Scientist: The target is a NIF system FeS cluster assembly NifU C-terminal domain-containing protein, with this sequence: MTVSETIIEDALETMRPFLKKDGGDVELVSYENKVVTLKLLGACSTCSISHFTMKAGLEETIKNMLPEVLEVLAVE

The starting binder is an antibody Fv: VH: EVQLVQSGAEVKKPGSSVKVSCKASGGTSTDVLFSWVRQAPGQGLEWMGAIVPGFQVANYAQKFQGRVTITADESTSTAYMELSSLRSEDTAVYYCARFAVDDDKVMYWGQGTLVTVSS VL: NFMLTQPHSVSESPGKTVTISCTRSSGSITSLHVQWYQQRPGSAPTTVIYENSNRASGVPDRFSGSIDSSSNSASLTISGLKTEDEADYYCQSVDLNRGPFIFGGGTKLTVL

Backbone model:
């Protein structure tokens, strides 16, 4: 795991209490070409508006801790 | 039940800006999203952007990036949308909508605000 | 990102059943939930169906939503049509990366 991936994982840990409050979690899928790819996990993986809300929070946290990130994407 | 009340209709000149407010009442959720959607006369619904007030994170549709600013005041349960560099094509009814994750998962809509940009 | 395609208009007689389609252009219709909104002339939209098939509070049970993965589409079905059902209907889904509100173009329902 690279230094950048470690920083990204630390950002995810910061958000996990908020995610787990709603029965969710997150997984780092990849970090390539300054693009972070995440998978949002939870009891309702198809609850689209909840996932968008959580992705917005995750993206903000990641970019604050690793400002060189160009894009944060979520996969299904 | 959540109720959304928007600010009143506005008439604007091209090149100016407009700021529309949207106050929510009746909801108890803190985990919310406010969305702004507009509708030009005789046209469909067009998403402009949204804000998650708890994170102070706003996202904008590509078409409006650079012209729209969406903000929120959690203490007053009020969202704002400001659209700058107005053109006649911006004449529309502007709706706010609110979704709460721990609510009944229903989107509630404001009454709409007519903004007329006269050339 | 994807598009949601609806018929421009549909019409049917009172008491009959109508189905409004909403076809997703790329990716699966099942990947994220679909909402349906009703907009009567001169009024704000209101939610009739959320999360594919759940009726919002106060919506009559003659309104139903469904998903068909084989045609990659969602449908709003209104049985026992009443003249008060005459409205524009919009489907909506989410693009996790582009925004939470991808709207269909809308369908004008006329009750003849």
């Amino acid at each position: 795991m690279t230094v950048s991936e470690t920083i990204i994982e630390d950002a995810l840990e910061t958000m996990r209490p908020f995610l787990k409050k709603d029965g969710g979690d997150v997984e780092l899928v990849s970090y390539e070409n300054k693009v972070v790819t995440l998978k949002l996990l939870g009891a309702c993986s198809t609850c689209s508006i909840s996932h968008f809300t959580m992705k917005a929070g995750l993206e903000e946290t990641i970019k604050n801790m690793l400002p060189e990130v160009l894009e944060v994407l979520a996969v299904e | 039940e959540v109720q959304l009340v928007q600010s009143g209709a506005e008439v604007k000149k091209p090149g100016s800006s407009v700021k529309v407010s949207c106050k929510a009442s009746g909801g108890t959720s803190t985990d919310v999203l406010f969305s702004w959607v507009r509708q030009a006369p005789g046209q469909g619904l067009e998403w402009m952007g949204a804000i998650v007030p708890g994170f102070q994170v706003a996202n904008y549709a590509q078409k409006f990036q650079g012209r729209v600013t969406i903000t929120a005041d959690e203490s007053t349960s009020t969202a704002y949308m400001e659209l700058s560099s107005l053109r006649s094509e911006d004449t529309a009814v502007y709706y706010c909508a609110r979704f709460a994750v721990d609510d009944d998962k229903v989107m509630y809509w404001g009454q709409g605000t007519l903004v007329t940009v006269s050339s | 990102n994807f598009m949601l395609t609806q018929p421009h208009s549909v019409s049917e007689s009172p008491g009959k059943t109508v189905t409004i389609s909403c076809t997703r252009s790329s990716g699966s219709i099942t990947s994220l939930h679909v909402q349906w909104y009703q907009q009567r002339p001169g009024s704000a939209p209101t939610t009739v169906i959320y999360e594919n098939s759940n009726r919002a509070s106060g919506v009559p049970d003659r309104f139903s939503g469904s998903i068909d993965s084989s045609s990659n589409s969602a449908s709003l079905t209104i049985s026992g049509l009443k003249t008060e059902d005459e409205a524009d209907y919009y489907c909506q889904s989410v693009d996790l990366n582009r925004g939470p509100f991808i709207f269909g173009g809308g369908t004008k329902l006329t009750v003849l």

Where does it sit?

Colleague: On a largely helical surface spanning M15 to D22 and S48 to E60, plus the C44 to C47 loop and the strand around L73. Target residues have no prefix; H: and L: mark the binder's heavy and light chains, each numbered sequentially. All structures and binding effects here are computed predictions, not measurements. Each variant is compared with the reference, the best design so far.

Scientist: What does L:R98L do to affinity?

Colleague: It leaves predicted affinity about where it is. This CDR-L3 arginine only grazes E71, and leucine finds no steady contact. Extra packing by H:V101 and L:F101 brings no clear benefit, so the start remains the reference.

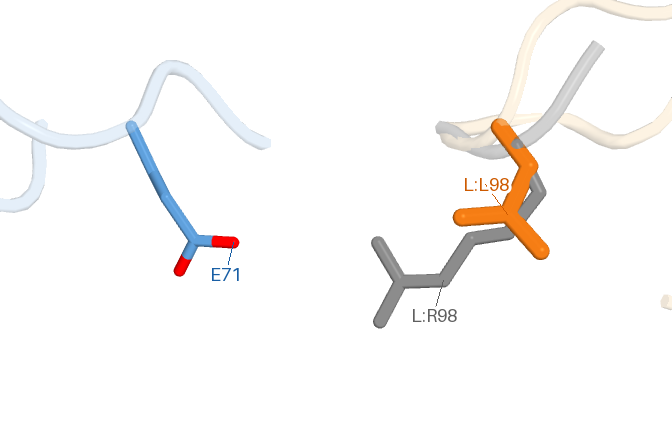
L:R98L is shown near target E71, with the old side chain gray, the new one orange and target residues blue. The close-ups each come from a single predicted structure, whose polar contacts are dashed; a bond that most other predictions lack is treated as absent in the text.

Scientist: Is L:H33A predicted to improve on the reference?

Colleague: Yes, and it becomes the new reference. The CDR-L1 histidine hydrogen-bonds to T46 and packs against T46 and C47, whereas alanine makes a backbone hydrogen bond to S48. A small side chain may let the backbone settle better against this target loop.

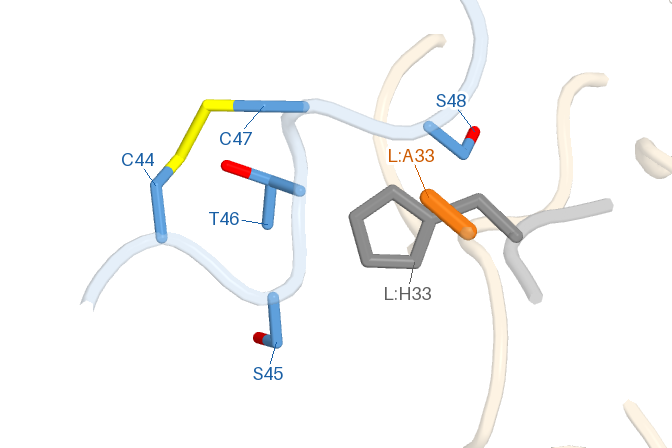
L:H33A is shown with target residues C44 through S48.

Scientist: Would L:G99A bind less well than the reference?

Colleague: No, it is expected to bind about as well, and is not kept. Glycine in this CDR-L3 position just brushes F52, and alanine has no lasting contact, although H:M107 picks up I49.

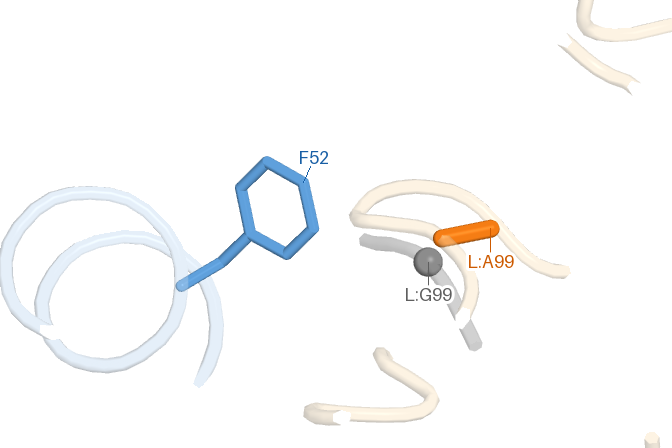
L:G99A is shown near target F52.

Scientist: How is binding affected by H:F99V?

Colleague: Hardly at all, in the prediction. The CDR-H3 phenylalanine rests against I49 and S50, and valine retains I49. A smaller hydrophobic group seems sufficient, but the reference keeps phenylalanine.

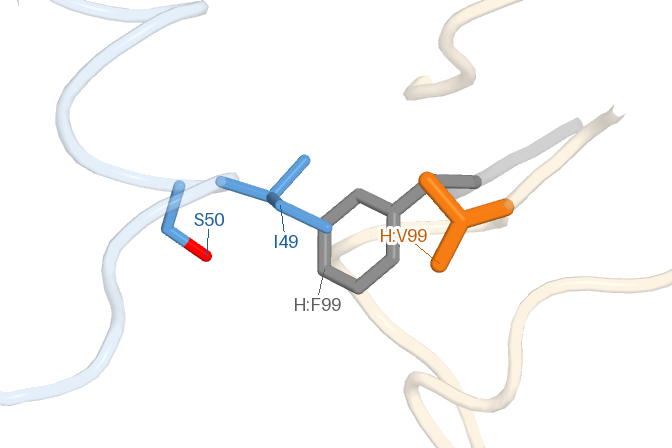
H:F99V is shown with target I49 and S50.

Scientist: Does L:G99L improve binding?

Colleague: Yes, predicted binding improves, and it is carried forward. Where glycine only skims F52, leucine packs against F52 and K55, and L:L96 gains a backbone hydrogen bond to H51. Leucine probably reaches the aromatic ring and the lysine's hydrocarbon stem, which alanine is too short to cover.

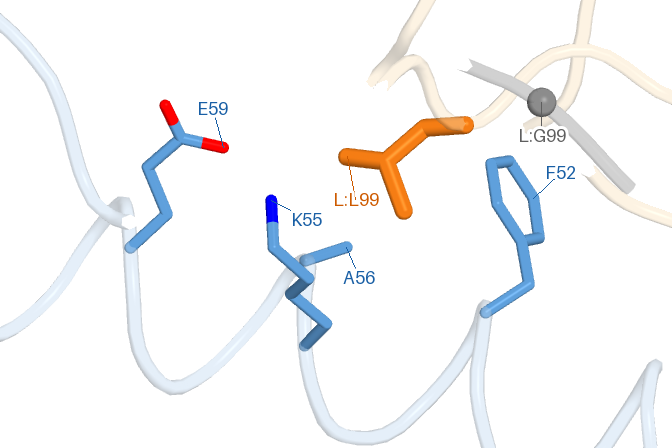
L:G99L is shown with target F52, K55, A56 and E59.

Scientist: What does H:F55W/L:L32S/L:L99Q do to affinity?

Colleague: It reduces predicted affinity and is dropped. In CDR-H2, tryptophan keeps M15 and G57 but loses F18. In CDR-L1, serine gives up leucine's packing against S48 and H51, while the CDR-L3 glutamine scarcely reaches F52. H:W47 and H:V101 also lose contacts, though L:V94 and L:L96 gain some. Reduced hydrophobic coverage is a plausible cause, but no single substitution can be blamed.

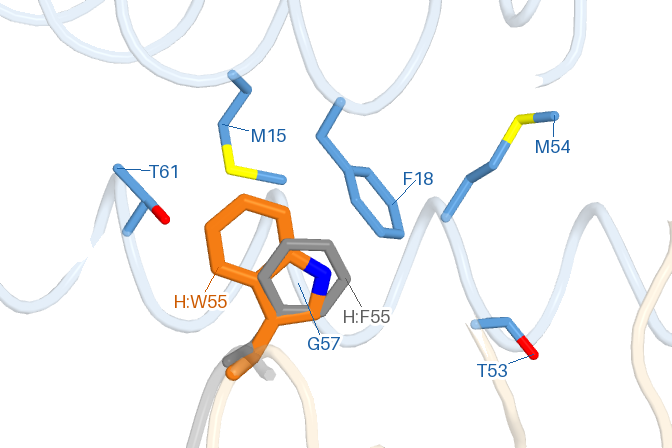
H:F55W is shown with target M15, F18, T53, M54, G57 and T61.

Scientist: Is L:N97S predicted to be an improvement?

Colleague: No, a step backward, so asparagine stays. From CDR-L3 it lies against L73 and hydrogen-bonds to the A74 backbone, with a backbone hydrogen bond to K55 as well. Serine makes only glancing contact with L73 and A74, presumably being too short to hold the strand. Elsewhere, CDR-H2 gains packing while H:V101 loses it.

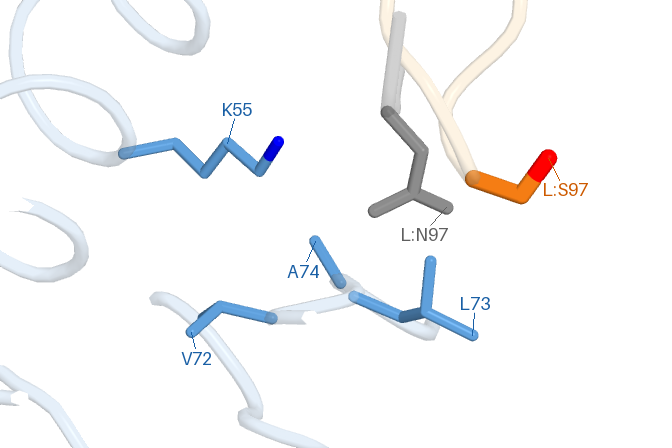
L:N97S is shown with target K55, V72, L73 and A74.

Scientist: Would H:V57M/H:V101Y/L:A33N bind less well than the reference?

Colleague: Yes, far less well by prediction, and it is discarded. Methionine in CDR-H2 keeps valine's contacts with A56 and E60. Tyrosine in CDR-H3 keeps T53 and M54 but loses D22, and H:F99 loses S50. Asparagine adds contacts with T46 and C47, reminiscent of the earlier histidine. Each side chain grows, so crowding is possible, but the contacts do not explain so large a drop.

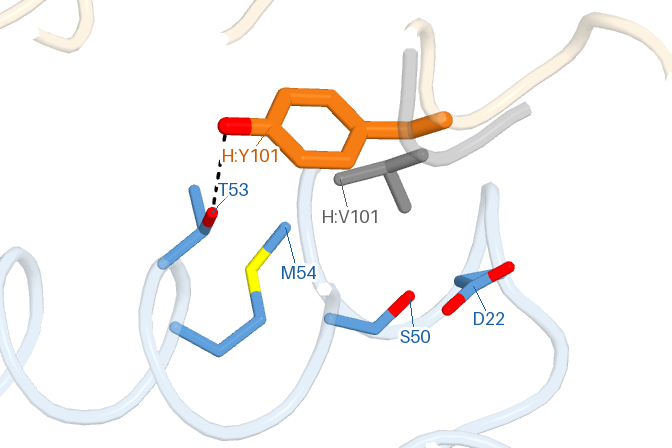
H:V101Y is shown with target D22, S50, T53 and M54.

Scientist: How is binding affected by L:L32I?

Colleague: Negatively, as modelled, so leucine stays. Both isomers meet S48 and H51, but H:V101 loses M54 and L:L96 loses its hydrogen bond to H51, while L:L99 gains A56. Branching nearer the backbone may shift the surrounding fit.

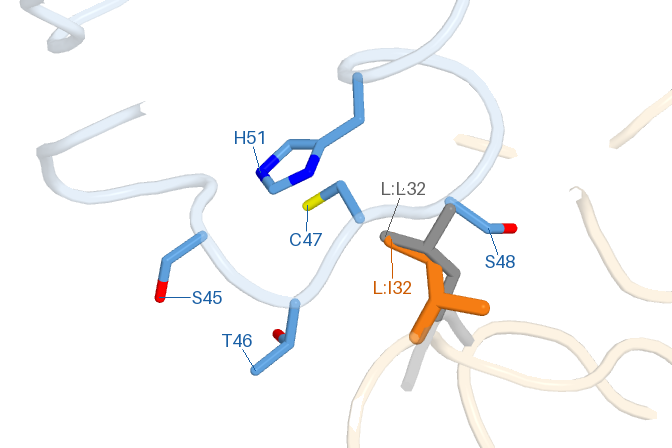
L:L32I is shown with target S45 through S48 and H51.

Scientist: Does L:F101M improve binding?

Colleague: No, it makes predicted binding worse and is not kept. This CDR-L3 phenylalanine packs against I49 and F52, while methionine holds neither. A broad, rigid ring probably covers that hydrophobic patch better than a flexible chain.

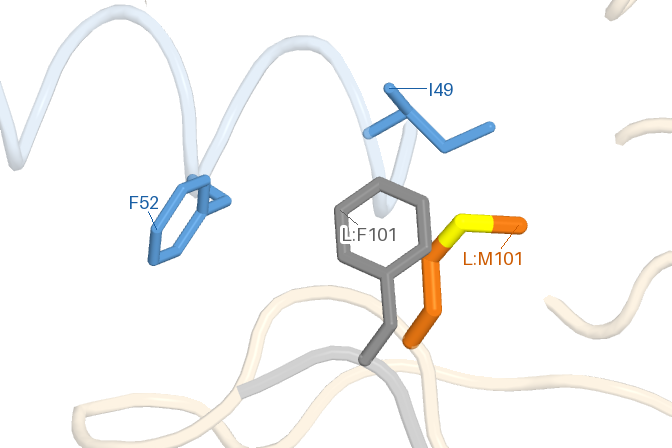
L:F101M is shown with target I49 and F52.

Scientist: What does H:G54I do to affinity?

Colleague: It raises predicted affinity and joins the reference. The CDR-H2 glycine has no stable target contact, whereas isoleucine lies against F18. It likely buries aromatic surface that glycine leaves uncovered.

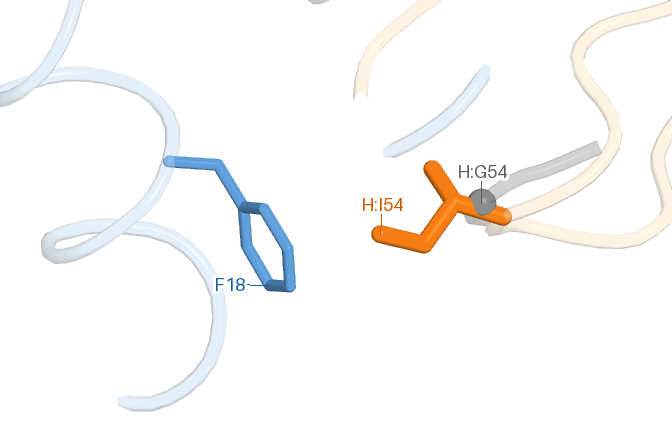
H:G54I is shown with target F18.

Scientist: On this reference, is L:F101M predicted to be an improvement?

Colleague: No, again a step backward, and phenylalanine stays. Packing against I49 and F52 disappears as before, and L:L99 also loses K55. Seeing this in both backgrounds strengthens the case for the ring.

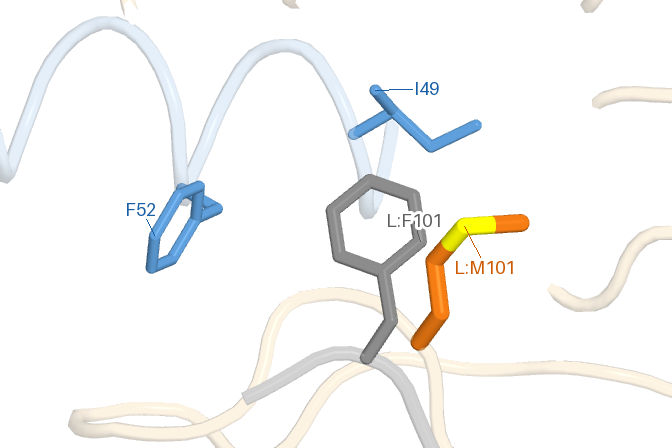
L:F101M is shown beside target I49 and F52.

Scientist: Would H:D31L/L:S31R/L:P100Q bind less well than the reference?

Colleague: No, it is predicted to bind better, and all three are carried forward. In CDR-H1, leucine trades aspartate's salt bridge with K21 for packing against F18 and M54. In CDR-L1, arginine loses serine's hydrogen bond to E76 and only skims the target. In CDR-L3, glutamine brushes F52, where proline has no steady contact. L:L96 gains packing against K55 but loses its H51 hydrogen bond, and H:N59 and L:L32 lose some packing. The new leucine is a plausible source of the gain, but no variant isolates it.

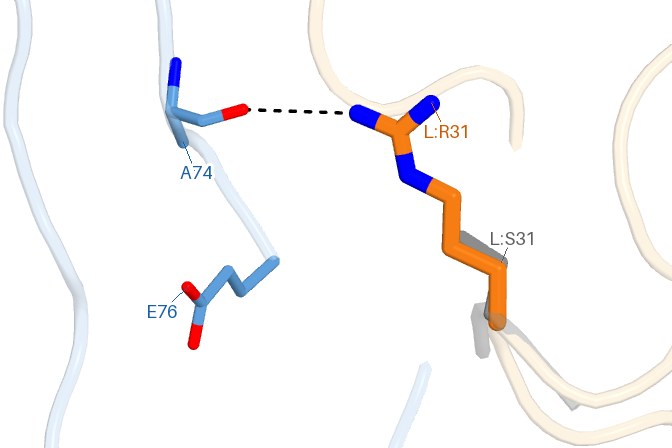
L:S31R is shown with target A74 and E76.

Scientist: How is binding affected by H:V101T?

Colleague: It isn't, really, according to the prediction, so valine stays. Threonine keeps D22, T53 and M54 and adds S50; meanwhile H:L33 gains T53 and H:L31 loses M54. This partly polar patch seems to accept either of these similarly shaped residues.

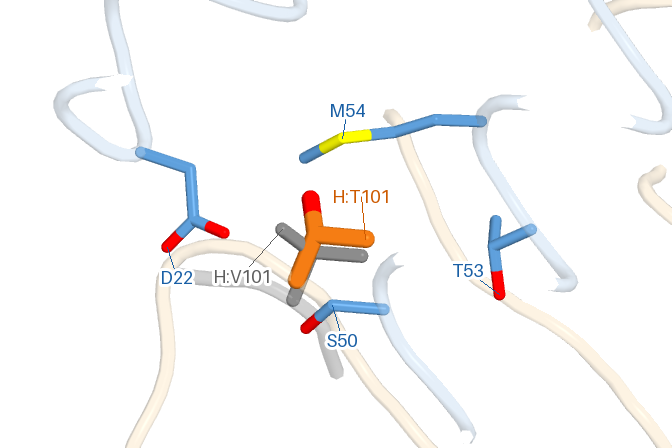
H:V101T is shown with target D22, S50, T53 and M54.

Scientist: Does H:T30S/L:N97S/L:L99N improve binding?

Colleague: No, computed binding worsens, and the reference stands. Either residue at H:30 in CDR-H1 merely grazes K21. Serine at L:97 again loses the hold on L73 and A74. Asparagine at L:99 exchanges packing against F52, K55 and A56 for hydrogen bonds to K55 and E59. H:L31 also loses F18, while H:N59 and L:L96 gain contacts. Since L:N97S is unfavorable alone, the share of the others is uncertain.

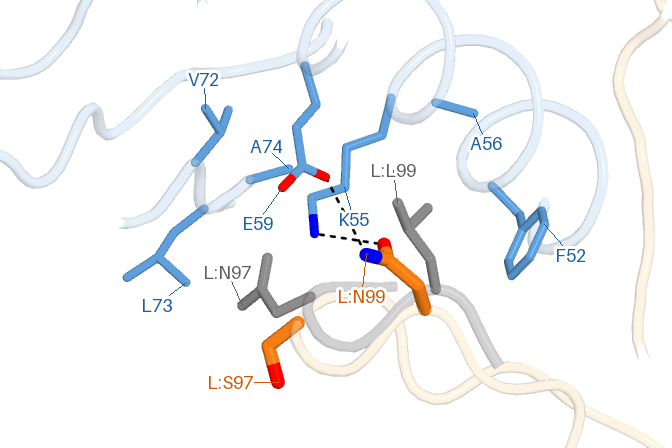
L:L99N and L:N97S are shown with target F52, K55, A56, E59 and V72 through A74.

Scientist: What does H:F55W alone do to affinity?

Colleague: It leaves predicted affinity roughly unchanged and is not adopted. Tryptophan keeps M15, F18 and G57 and adds T53, so either aromatic seems to fit. That points toward the light-chain substitutions in the earlier combination containing H:F55W, though the background differs.

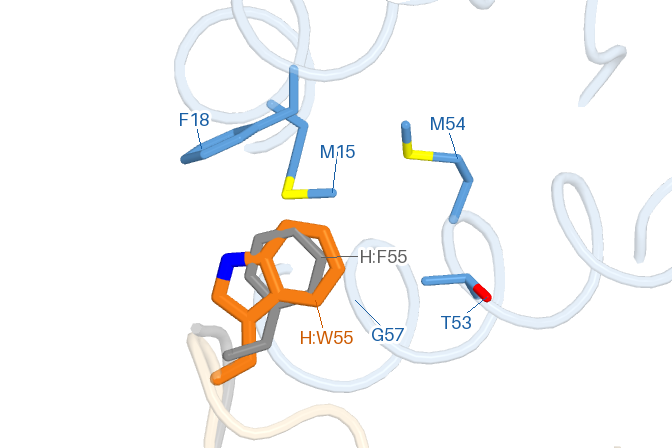
H:F55W is shown with target M15, F18, T53, M54 and G57.

Scientist: Is H:D102E/H:K105V/L:Q35F predicted to improve on the reference?

Colleague: No, it is a step backward and is dropped. In CDR-H3, glutamate forms a salt bridge with K21, which aspartate hardly reaches, but valine loses lysine's salt bridge with D22 and hydrogen bond to S50. In CDR-L1, phenylalanine keeps I49 but loses glutamine's hydrogen bond to S48. Among other shifts, L:A33 loses its backbone pairing with T46. The lost polar interactions may outweigh the new one, though the substitutions are not separated.

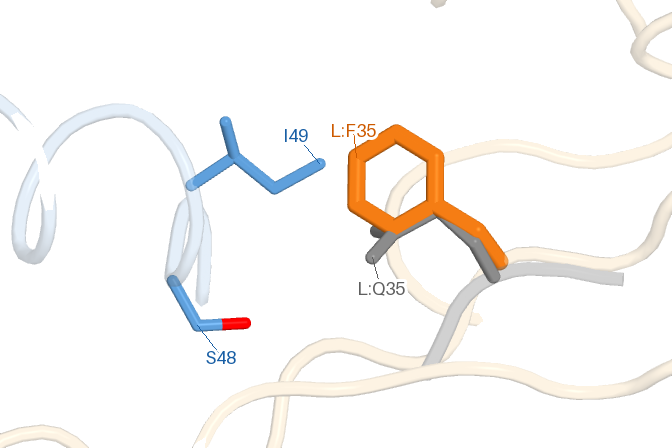
L:Q35F is shown with target S48 and I49.

Scientist: Which design is best overall?

Colleague: The one carrying H:D31L/H:G54I/L:S31R/L:H33A/L:G99L/L:P100Q. It is predicted to bind far better than the start, with a confidently modelled interface. Its sequence is: VH: EVQLVQSGAEVKKPGSSVKVSCKASGGTSTLVLFSWVRQAPGQGLEWMGAIVPIFQVANYAQKFQGRVTITADESTSTAYMELSSLRSEDTAVYYCARFAVDDDKVMYWGQGTLVTVSS VL: NFMLTQPHSVSESPGKTVTISCTRSSGSITRLAVQWYQQRPGSAPTTVIYENSNRASGVPDRFSGSIDSSSNSASLTISGLKTEDEADYYCQSVDLNRLQFIFGGGTKLTVL

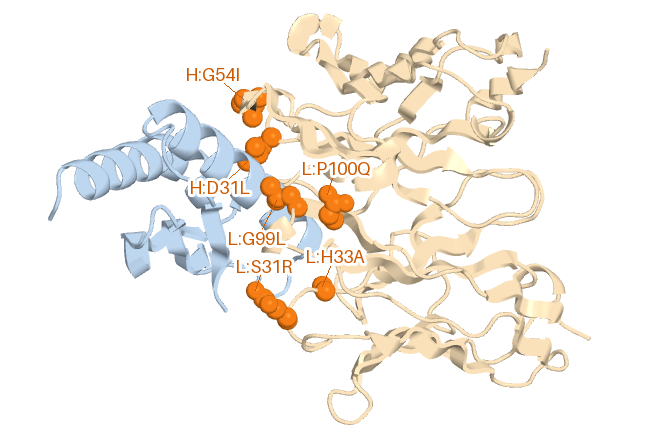
The whole final complex is shown with the target pale blue, the binder pale orange and side chains that differ from the start as orange spheres.

Scientist: What does this target want from a binder?

Colleague: The predictions favor hydrophobic coverage of its helices. Around I49 and F52, that means phenylalanine at L:101 and leucine at L:99, supported by H:L33, H:W47 and L:V94. Around M15 and F18, it means isoleucine at H:54, an aromatic at H:55 and possibly leucine at H:31.

They also favor specific polar contacts: asparagine at L:97 for the A74 backbone and, on the evidence of a combined variant, H:K105 for D22 and L:Q35 for S48. Beside the T46 loop, they prefer a small alanine at L:33 and leucine over isoleucine at L:32. There is latitude for valine at H:99, threonine at H:101 and leucine at L:98.

They argue against shortening L:N97 or removing the L:F101 ring and, less certainly, against polar residues at L:99 or extra bulk at L:33 and H:101. Added contacts alone are a poor guide, since several variants gain them with no predicted benefit.